Biochemist: The target is the anti-sigma factor antagonist from Pelagibacter: MSYPEKTENDVLIITANGEIDLENSGGLREQIASALDANTAVSIIMSDVAYIDSSGVAALIESKQRAGEGGKEFKIIKPSEAVLSVIKLAKLDSFFDIEN

The starting nanobody, numbered sequentially, is: QVQLQESGGGLVQPGGSLRLSCAASGSISSIAIVGWYRQAPGKQRELVAAILSNGTTAYADSVKGRFTISRDNAKNTVYLQMNSLKPEDTAVYYCTALLRGAVDPYWGQGTQVTVSS

Co-folded model of the target and the binder:
Amino acid sequence: MSYPEKTENDVLIITANGEIDLENSGGLREQIASALDANTAVSIIMSDVAYIDSSGVAALIESKQRAGEGGKEFKIIKPSEAVLSVIKLAKLDSFFDIEN
Amino acid sequence: QVQLQESGGGLVQPGGSLRLSCAASGSISSIAIVGWYRQAPGKQRELVAAILSNGTTAYADSVKGRFTISRDNAKNTVYLQMNSLKPEDTAVYYCTALLRGAVDPYWGQGTQVTVSS
């Protein structure tokens, strides 16, 4: 099952929710990759993400790298407290393009 | 418990090269992400490069094309090859490891890199 998508102002927006761990981070990675293949800008809203671990972080790192290789934009929008805490623990808050 | 030991830092002239090593030991069976970070005086610690368990690499924009991260699984060691070094690359460089399923990384003690004429 993939997360909801919509296009707004030429940005493909994915709205994630729930827990992002080993079980579902692969699906998220593939969904973002497909979105980046078809769009020049992709954003992921993470306000309803209750939990993320290293598997989810790896998916986000891969998505950022893929966007950069294609000259495309990847943003994380409104990360939940749980997501932001993990990003800050790993000192990745300047690596990602985060919009609160 | 995971222990990380960085080595290979030192003094080098602008335009020079260094190779950093991060040797991992302890309970290392499921390291998912290895990262190199740096911290210059008065600055926040920032990611320089990462290598994922599947071999995917990522780089900060400031080092892309000059630095290369690589891994030798037989030695449990990750390398950072730093070429075309600039004075702004001067920092303490830290290795990190984030285990599968974890949220809090392990950090090495750091190795100093100084780029100066």

Structural biologist: All structures and binding effects here are computed rather than measured.

Biochemist: True or false: p.Ala58Ser + p.Leu99Gly is predicted to outperform the starting design.

Structural biologist: False, it should fall far short. Originally, binder Ala58 in CDR2 rests against target Gln65, and the Leu99 backbone in CDR3 hydrogen-bonds to target Ser54. Glycine might loosen that loop, but the variant cannot be placed reliably, and neither mutation can be singled out.

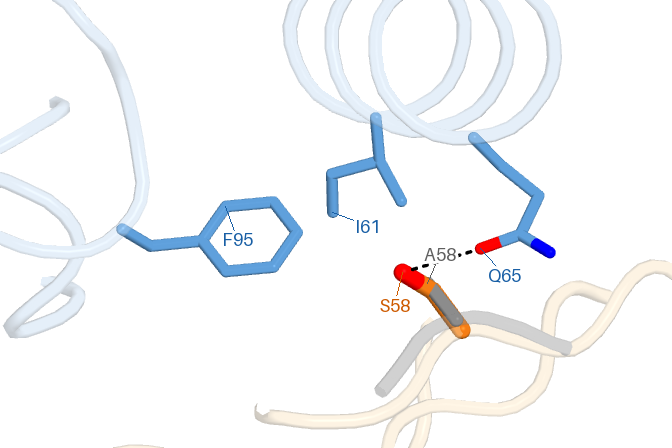
Binder p.Ala58Ser near target Ile61, Gln65 and Phe95, with the old side chain gray, the new orange and target residues blue. Here and below, any dashes link polar atoms that lie close in one sampled model; the text goes by what most predictions agree on, which may be fewer bonds.

Biochemist: Should p.Leu52Ile + p.Leu98Gln bind worse than the start?

Structural biologist: Yes, it is predicted to. CDR2 position 52 still meets target Ala58, Ile61 and Glu62, and CDR3 position 98 still meets target Ser54, so the contacts don't explain the decline.

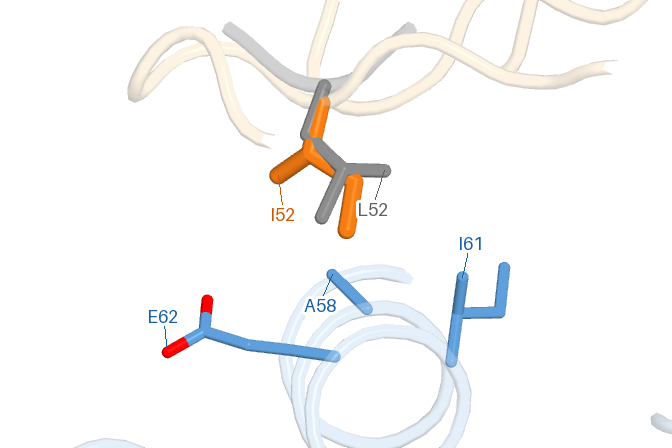
Binder p.Leu52Ile beside target Ala58, Ile61 and Glu62.

Biochemist: What is the expected effect of p.Ala58Pro?

Structural biologist: Weaker predicted binding. Proline keeps target Gln65 and adds Ile61, but binder Thr56 loses target Glu62. The rigid ring may distort CDR2.

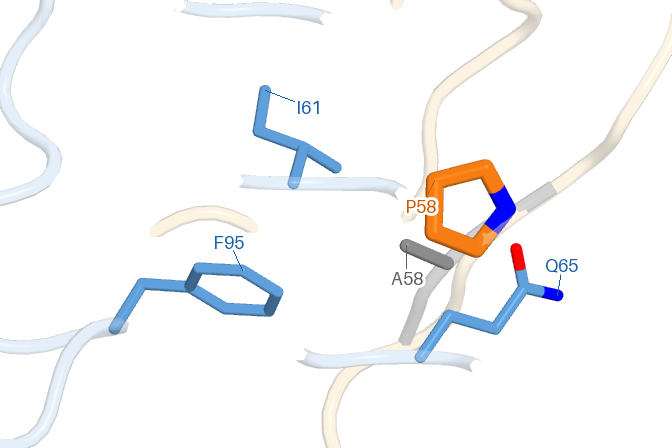
Binder p.Ala58Pro near target Ile61, Gln65 and Phe95.

Biochemist: True or false: p.Leu52Tyr + p.Arg100Asn would beat the start.

Structural biologist: False, it is predicted to do far worse. Binder Leu52 normally lies against a target helix, and Arg100 in CDR3 against target Leu22. With both replaced, no trustworthy binding arrangement emerges.

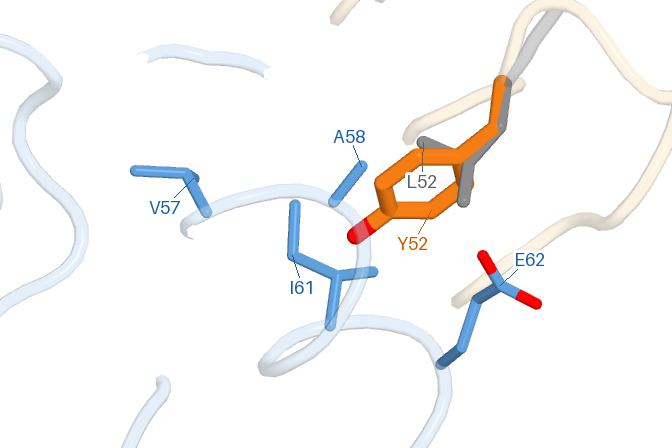
Binder p.Leu52Tyr, laid onto the earlier pose, beside target Val57, Ala58, Ile61 and Glu62.

Biochemist: Should p.Asn54Arg + p.Arg100Phe bind worse than the start?

Structural biologist: No, it should bind better, and it becomes the current lead. Binder Asn54 in CDR2 only grazes target Glu62, whereas arginine forms a salt bridge with it and lies against target Arg29, despite their like charges. Binder Thr56 gains a hydrogen bond to Glu62, while Ile33 loses target Val57. Phe100 gives up target Leu22 and just brushes Ser54 and Ser55. The salt bridge is a plausible cause, though the mutations come together.

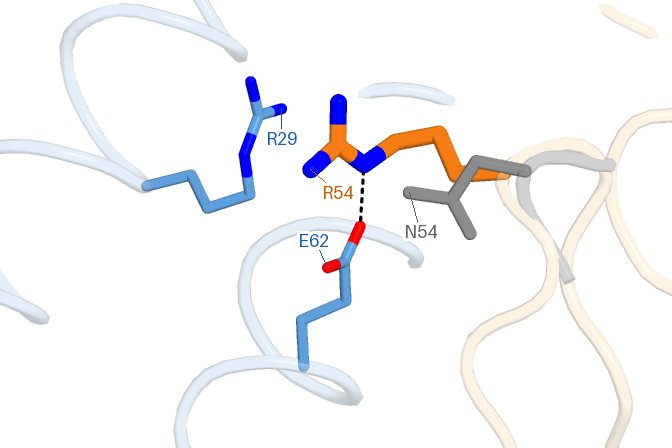
Binder p.Asn54Arg with target Arg29 and Glu62.

Biochemist: What should p.Ala102Asp + p.Pro105Ala do?

Structural biologist: They are expected to diminish binding greatly. In CDR3, position 102 keeps its backbone bond to target Ser54, but Ala105 loses proline's contact with target Ala90. Binder Gly101 also loses its bond to Ser54. New contacts from binder Phe100 to target Leu22 and binder Val103 to target Tyr51 apparently cannot compensate.

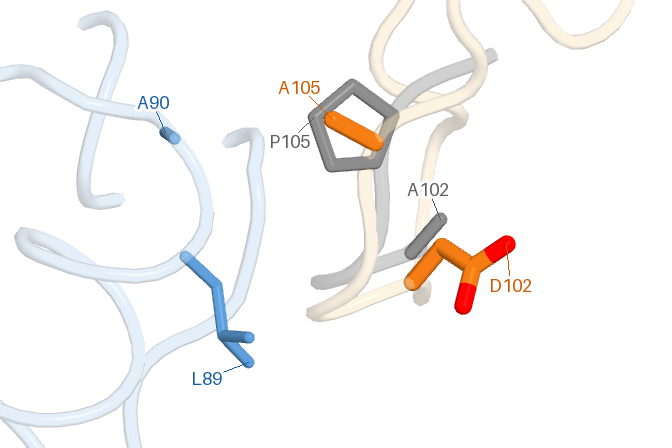
Binder p.Ala102Asp + p.Pro105Ala with target Leu89 and Ala90.

Biochemist: True or false: p.Ala102Asp alone would outperform the current lead.

Structural biologist: False, a tie is predicted. The bond to target Ser54 needs only the backbone and survives, while binder Asp104 picks up target Leu89. This implicates losing Pro105 in the previous drop, perhaps because proline braces CDR3.

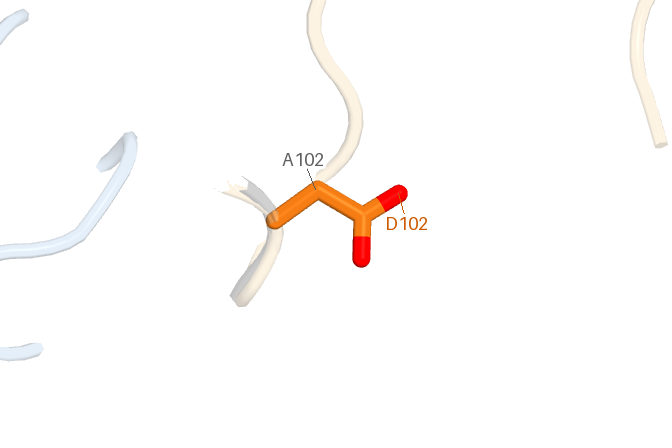
Binder p.Ala102Asp, with no target residue close enough to draw.

Biochemist: Should p.Tyr59Ser + p.Phe100Asn bind worse than the current lead?

Structural biologist: No, about the same in the model, so neither is kept. CDR2 position 59 skims target Gln65 and Phe95 either way, and Asn100 only brushes target Ser54. Binder Ile33 gains target Val57 and Ile61. Neither aromatic ring seems essential.

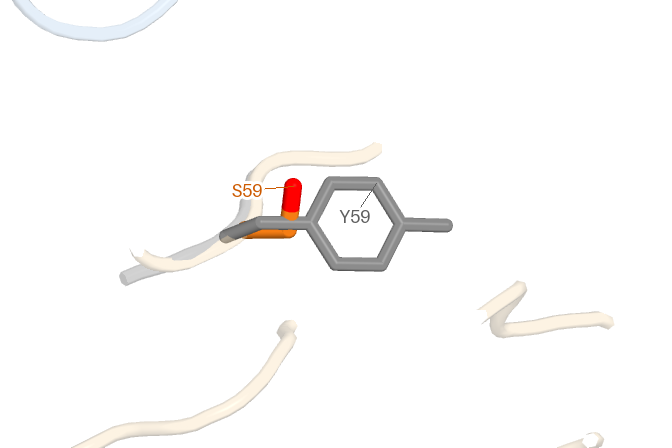
Binder p.Tyr59Ser, with no target residue close enough to draw.

Biochemist: What is expected from p.Arg54Leu?

Structural biologist: Diminished binding, by prediction. Leucine cannot form the salt bridge to target Glu62 and finds no lasting contact, and binder Thr56 loses its hydrogen bond to Glu62. That supports a real contribution from the arginine.

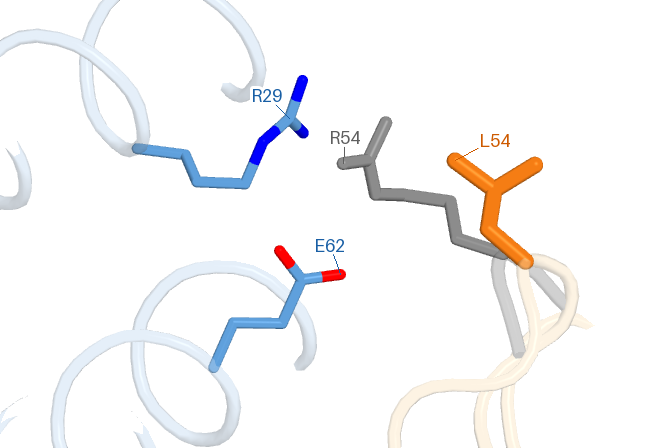
Binder p.Arg54Leu with target Arg29 and Glu62.

Biochemist: True or false: p.Leu52Tyr alone would beat the current lead.

Structural biologist: False, predicted binding is far worse. Leucine fits against target Ala58, Ile61 and Glu62, whereas tyrosine leaves the docking uncertain. Its ring is probably too bulky for that helix face.

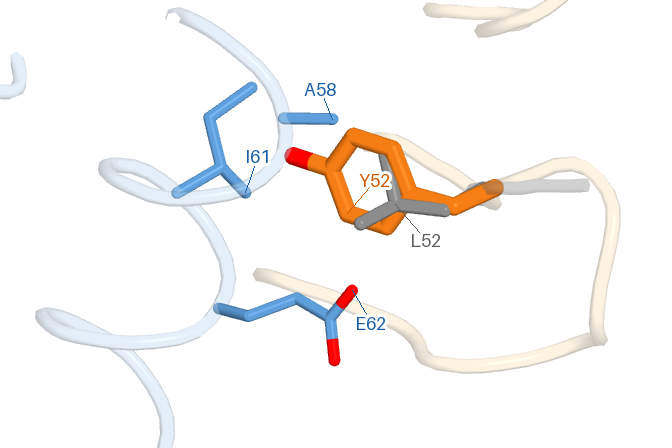
Binder p.Leu52Tyr, laid onto the earlier pose, beside target Ala58, Ile61 and Glu62.

Biochemist: Should p.Leu98Phe bind worse than the current lead?

Structural biologist: No, it should bind better, and it is carried forward. Leucine reaches only target Ser54, while phenylalanine also covers Val57 and Ala90, plausibly filling a hydrophobic gap between helices. Binder Val103 gains target Tyr51, and binder Asp104 gains target Leu89.

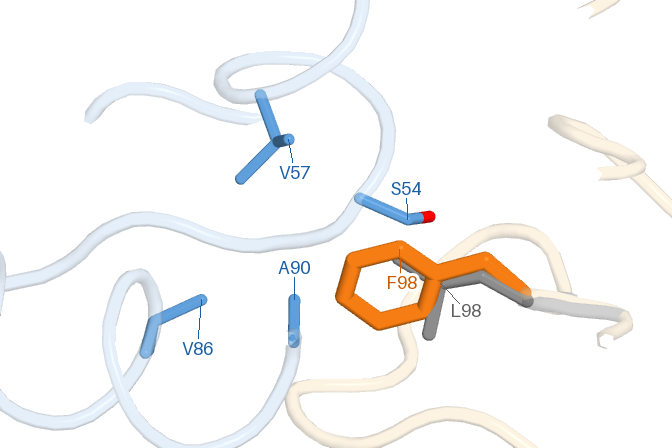
Binder p.Leu98Phe among target Ser54, Val57, Val86 and Ala90.

Biochemist: What is the expected effect of p.Ala32Asn + p.Thr56Val?

Structural biologist: Enhanced binding is predicted, so both join the current lead. Binder Ala32 in CDR1 hardly reaches target Ser54, but asparagine hydrogen-bonds to its backbone and side chain. Val56 still lies against target Glu62, without threonine's hydrogen bond. Binder Leu52 loses Glu62, and Gly101 loses its bond to Ser54. Asparagine's bonds may outweigh these losses, but neither mutation is tested alone.

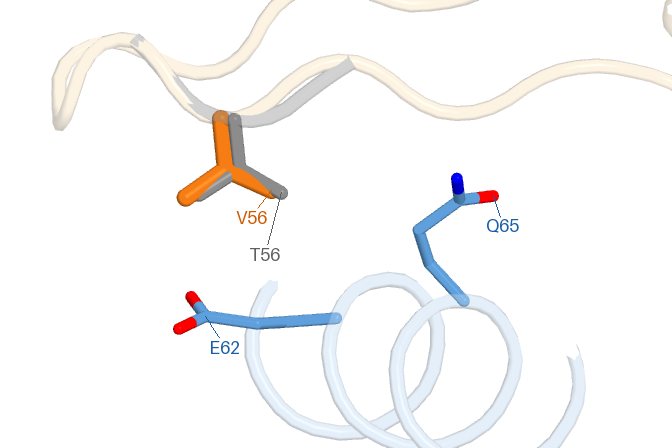
Binder p.Thr56Val with target Glu62 and Gln65.

Biochemist: True or false: p.Ala102Asp would outperform this current lead.

Structural biologist: False, the model again gives a tie, and alanine stays. The backbone bond to target Ser54 persists with either side chain.

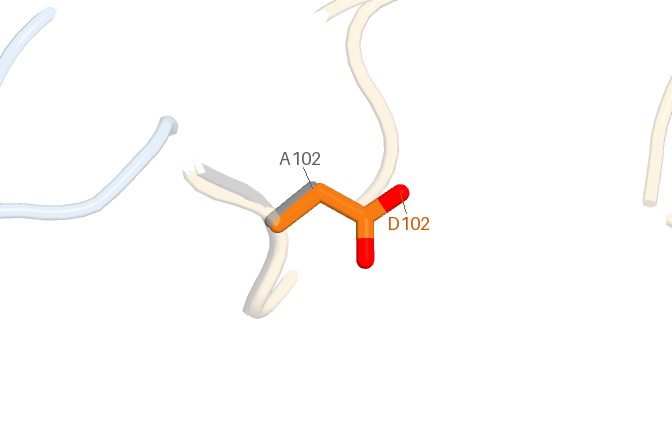
Binder p.Ala102Asp, with no target residue near enough to show.

Biochemist: Should p.Leu52His + p.Tyr59Leu bind worse than the current lead?

Structural biologist: Yes, far worse by prediction. Leu52 now touches only target Ala58, while histidine adds Ile61 and Glu62, hydrogen-bonding to the latter. Binder Leu59 makes a backbone hydrogen bond to target Gln65, which tyrosine merely skims. These added contacts don't explain the drop.

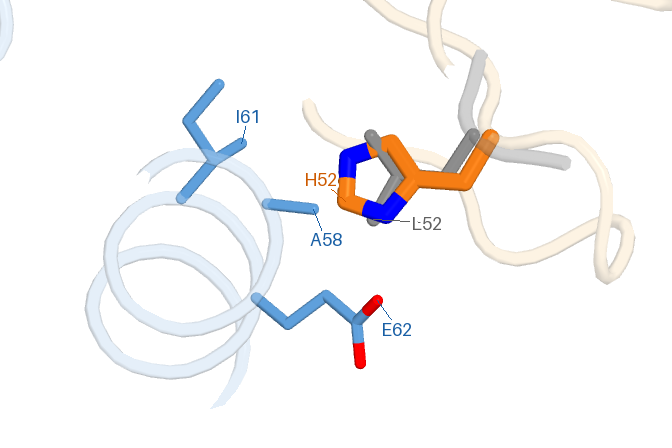
Binder p.Leu52His beside target Ala58, Ile61 and Glu62.

Biochemist: What should p.Tyr59Phe do?

Structural biologist: Essentially no effect is expected, so tyrosine stays. Both rings only graze target Gln65 and Phe95, suggesting the hydroxyl matters little.

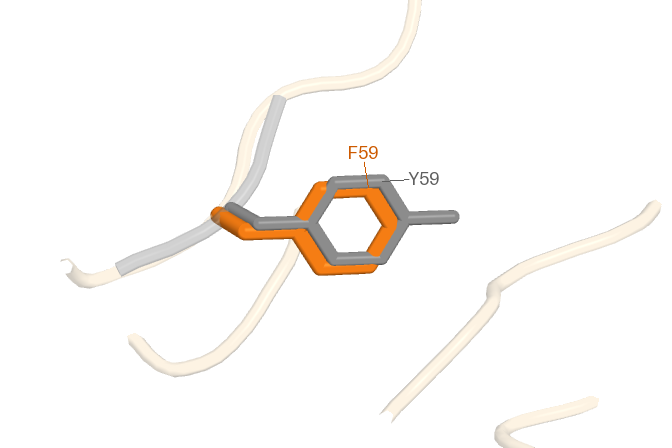
Binder p.Tyr59Phe, with no target residue close enough to draw.

Biochemist: True or false: p.Leu52Phe + p.Tyr59Leu would beat the current lead.

Structural biologist: False, it is predicted to do far worse. Leucine's contact with target Ala58 gives way to no dependable placement at all. Since position 59 tolerates other changes, the ring at 52 is the likelier cause, though Leu59 is never tested alone.

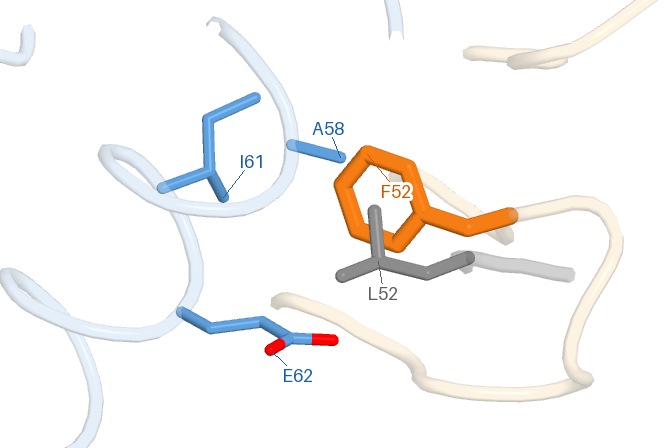
Binder p.Leu52Phe beside target Ala58, Ile61 and Glu62.

Biochemist: Which design is best overall?

Structural biologist: The one carrying p.Ala32Asn + p.Asn54Arg + p.Thr56Val + p.Leu98Phe + p.Arg100Phe. It has a confidently modelled interface and far better predicted binding than the start: QVQLQESGGGLVQPGGSLRLSCAASGSISSINIVGWYRQAPGKQRELVAAILSRGVTAYADSVKGRFTISRDNAKNTVYLQMNSLKPEDTAVYYCTAFLFGAVDPYWGQGTQVTVSS

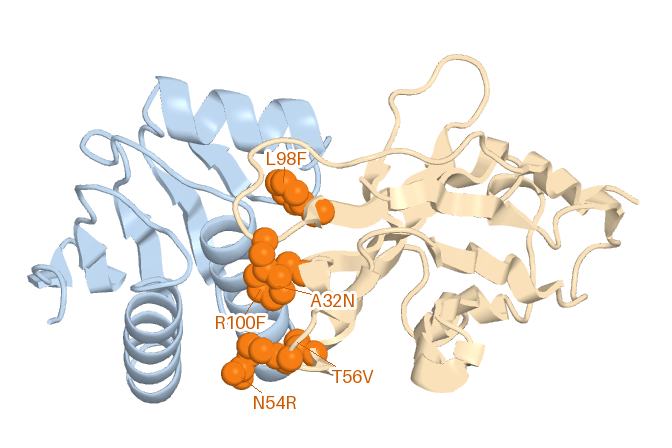
The final complex, with the target pale blue, the binder pale orange and the changed side chains as orange spheres.

Biochemist: What does this target want from a binder?

Structural biologist: The predictions favor hydrogen bonds around target Ser54, supplied by binder Asn32 and the backbones of Leu99 and Ala102. They favor an aromatic side chain at binder 98 over target Val57 and Ala90, and arginine at binder 54 to pair with target Glu62. Binder Pro105 sits on target Ala90, while framework Tyr37, Leu47 and Trp107, never varied, together cover target Ala90, Lys91, Leu92 and Phe95.

Binder positions 59, 100 and 102 appear more forgiving. Leucine is favored at binder 52, where every design with a replacement fares worse, especially those with rings. The predictions also argue against proline at binder 58, leucine at 54 and removing Pro105.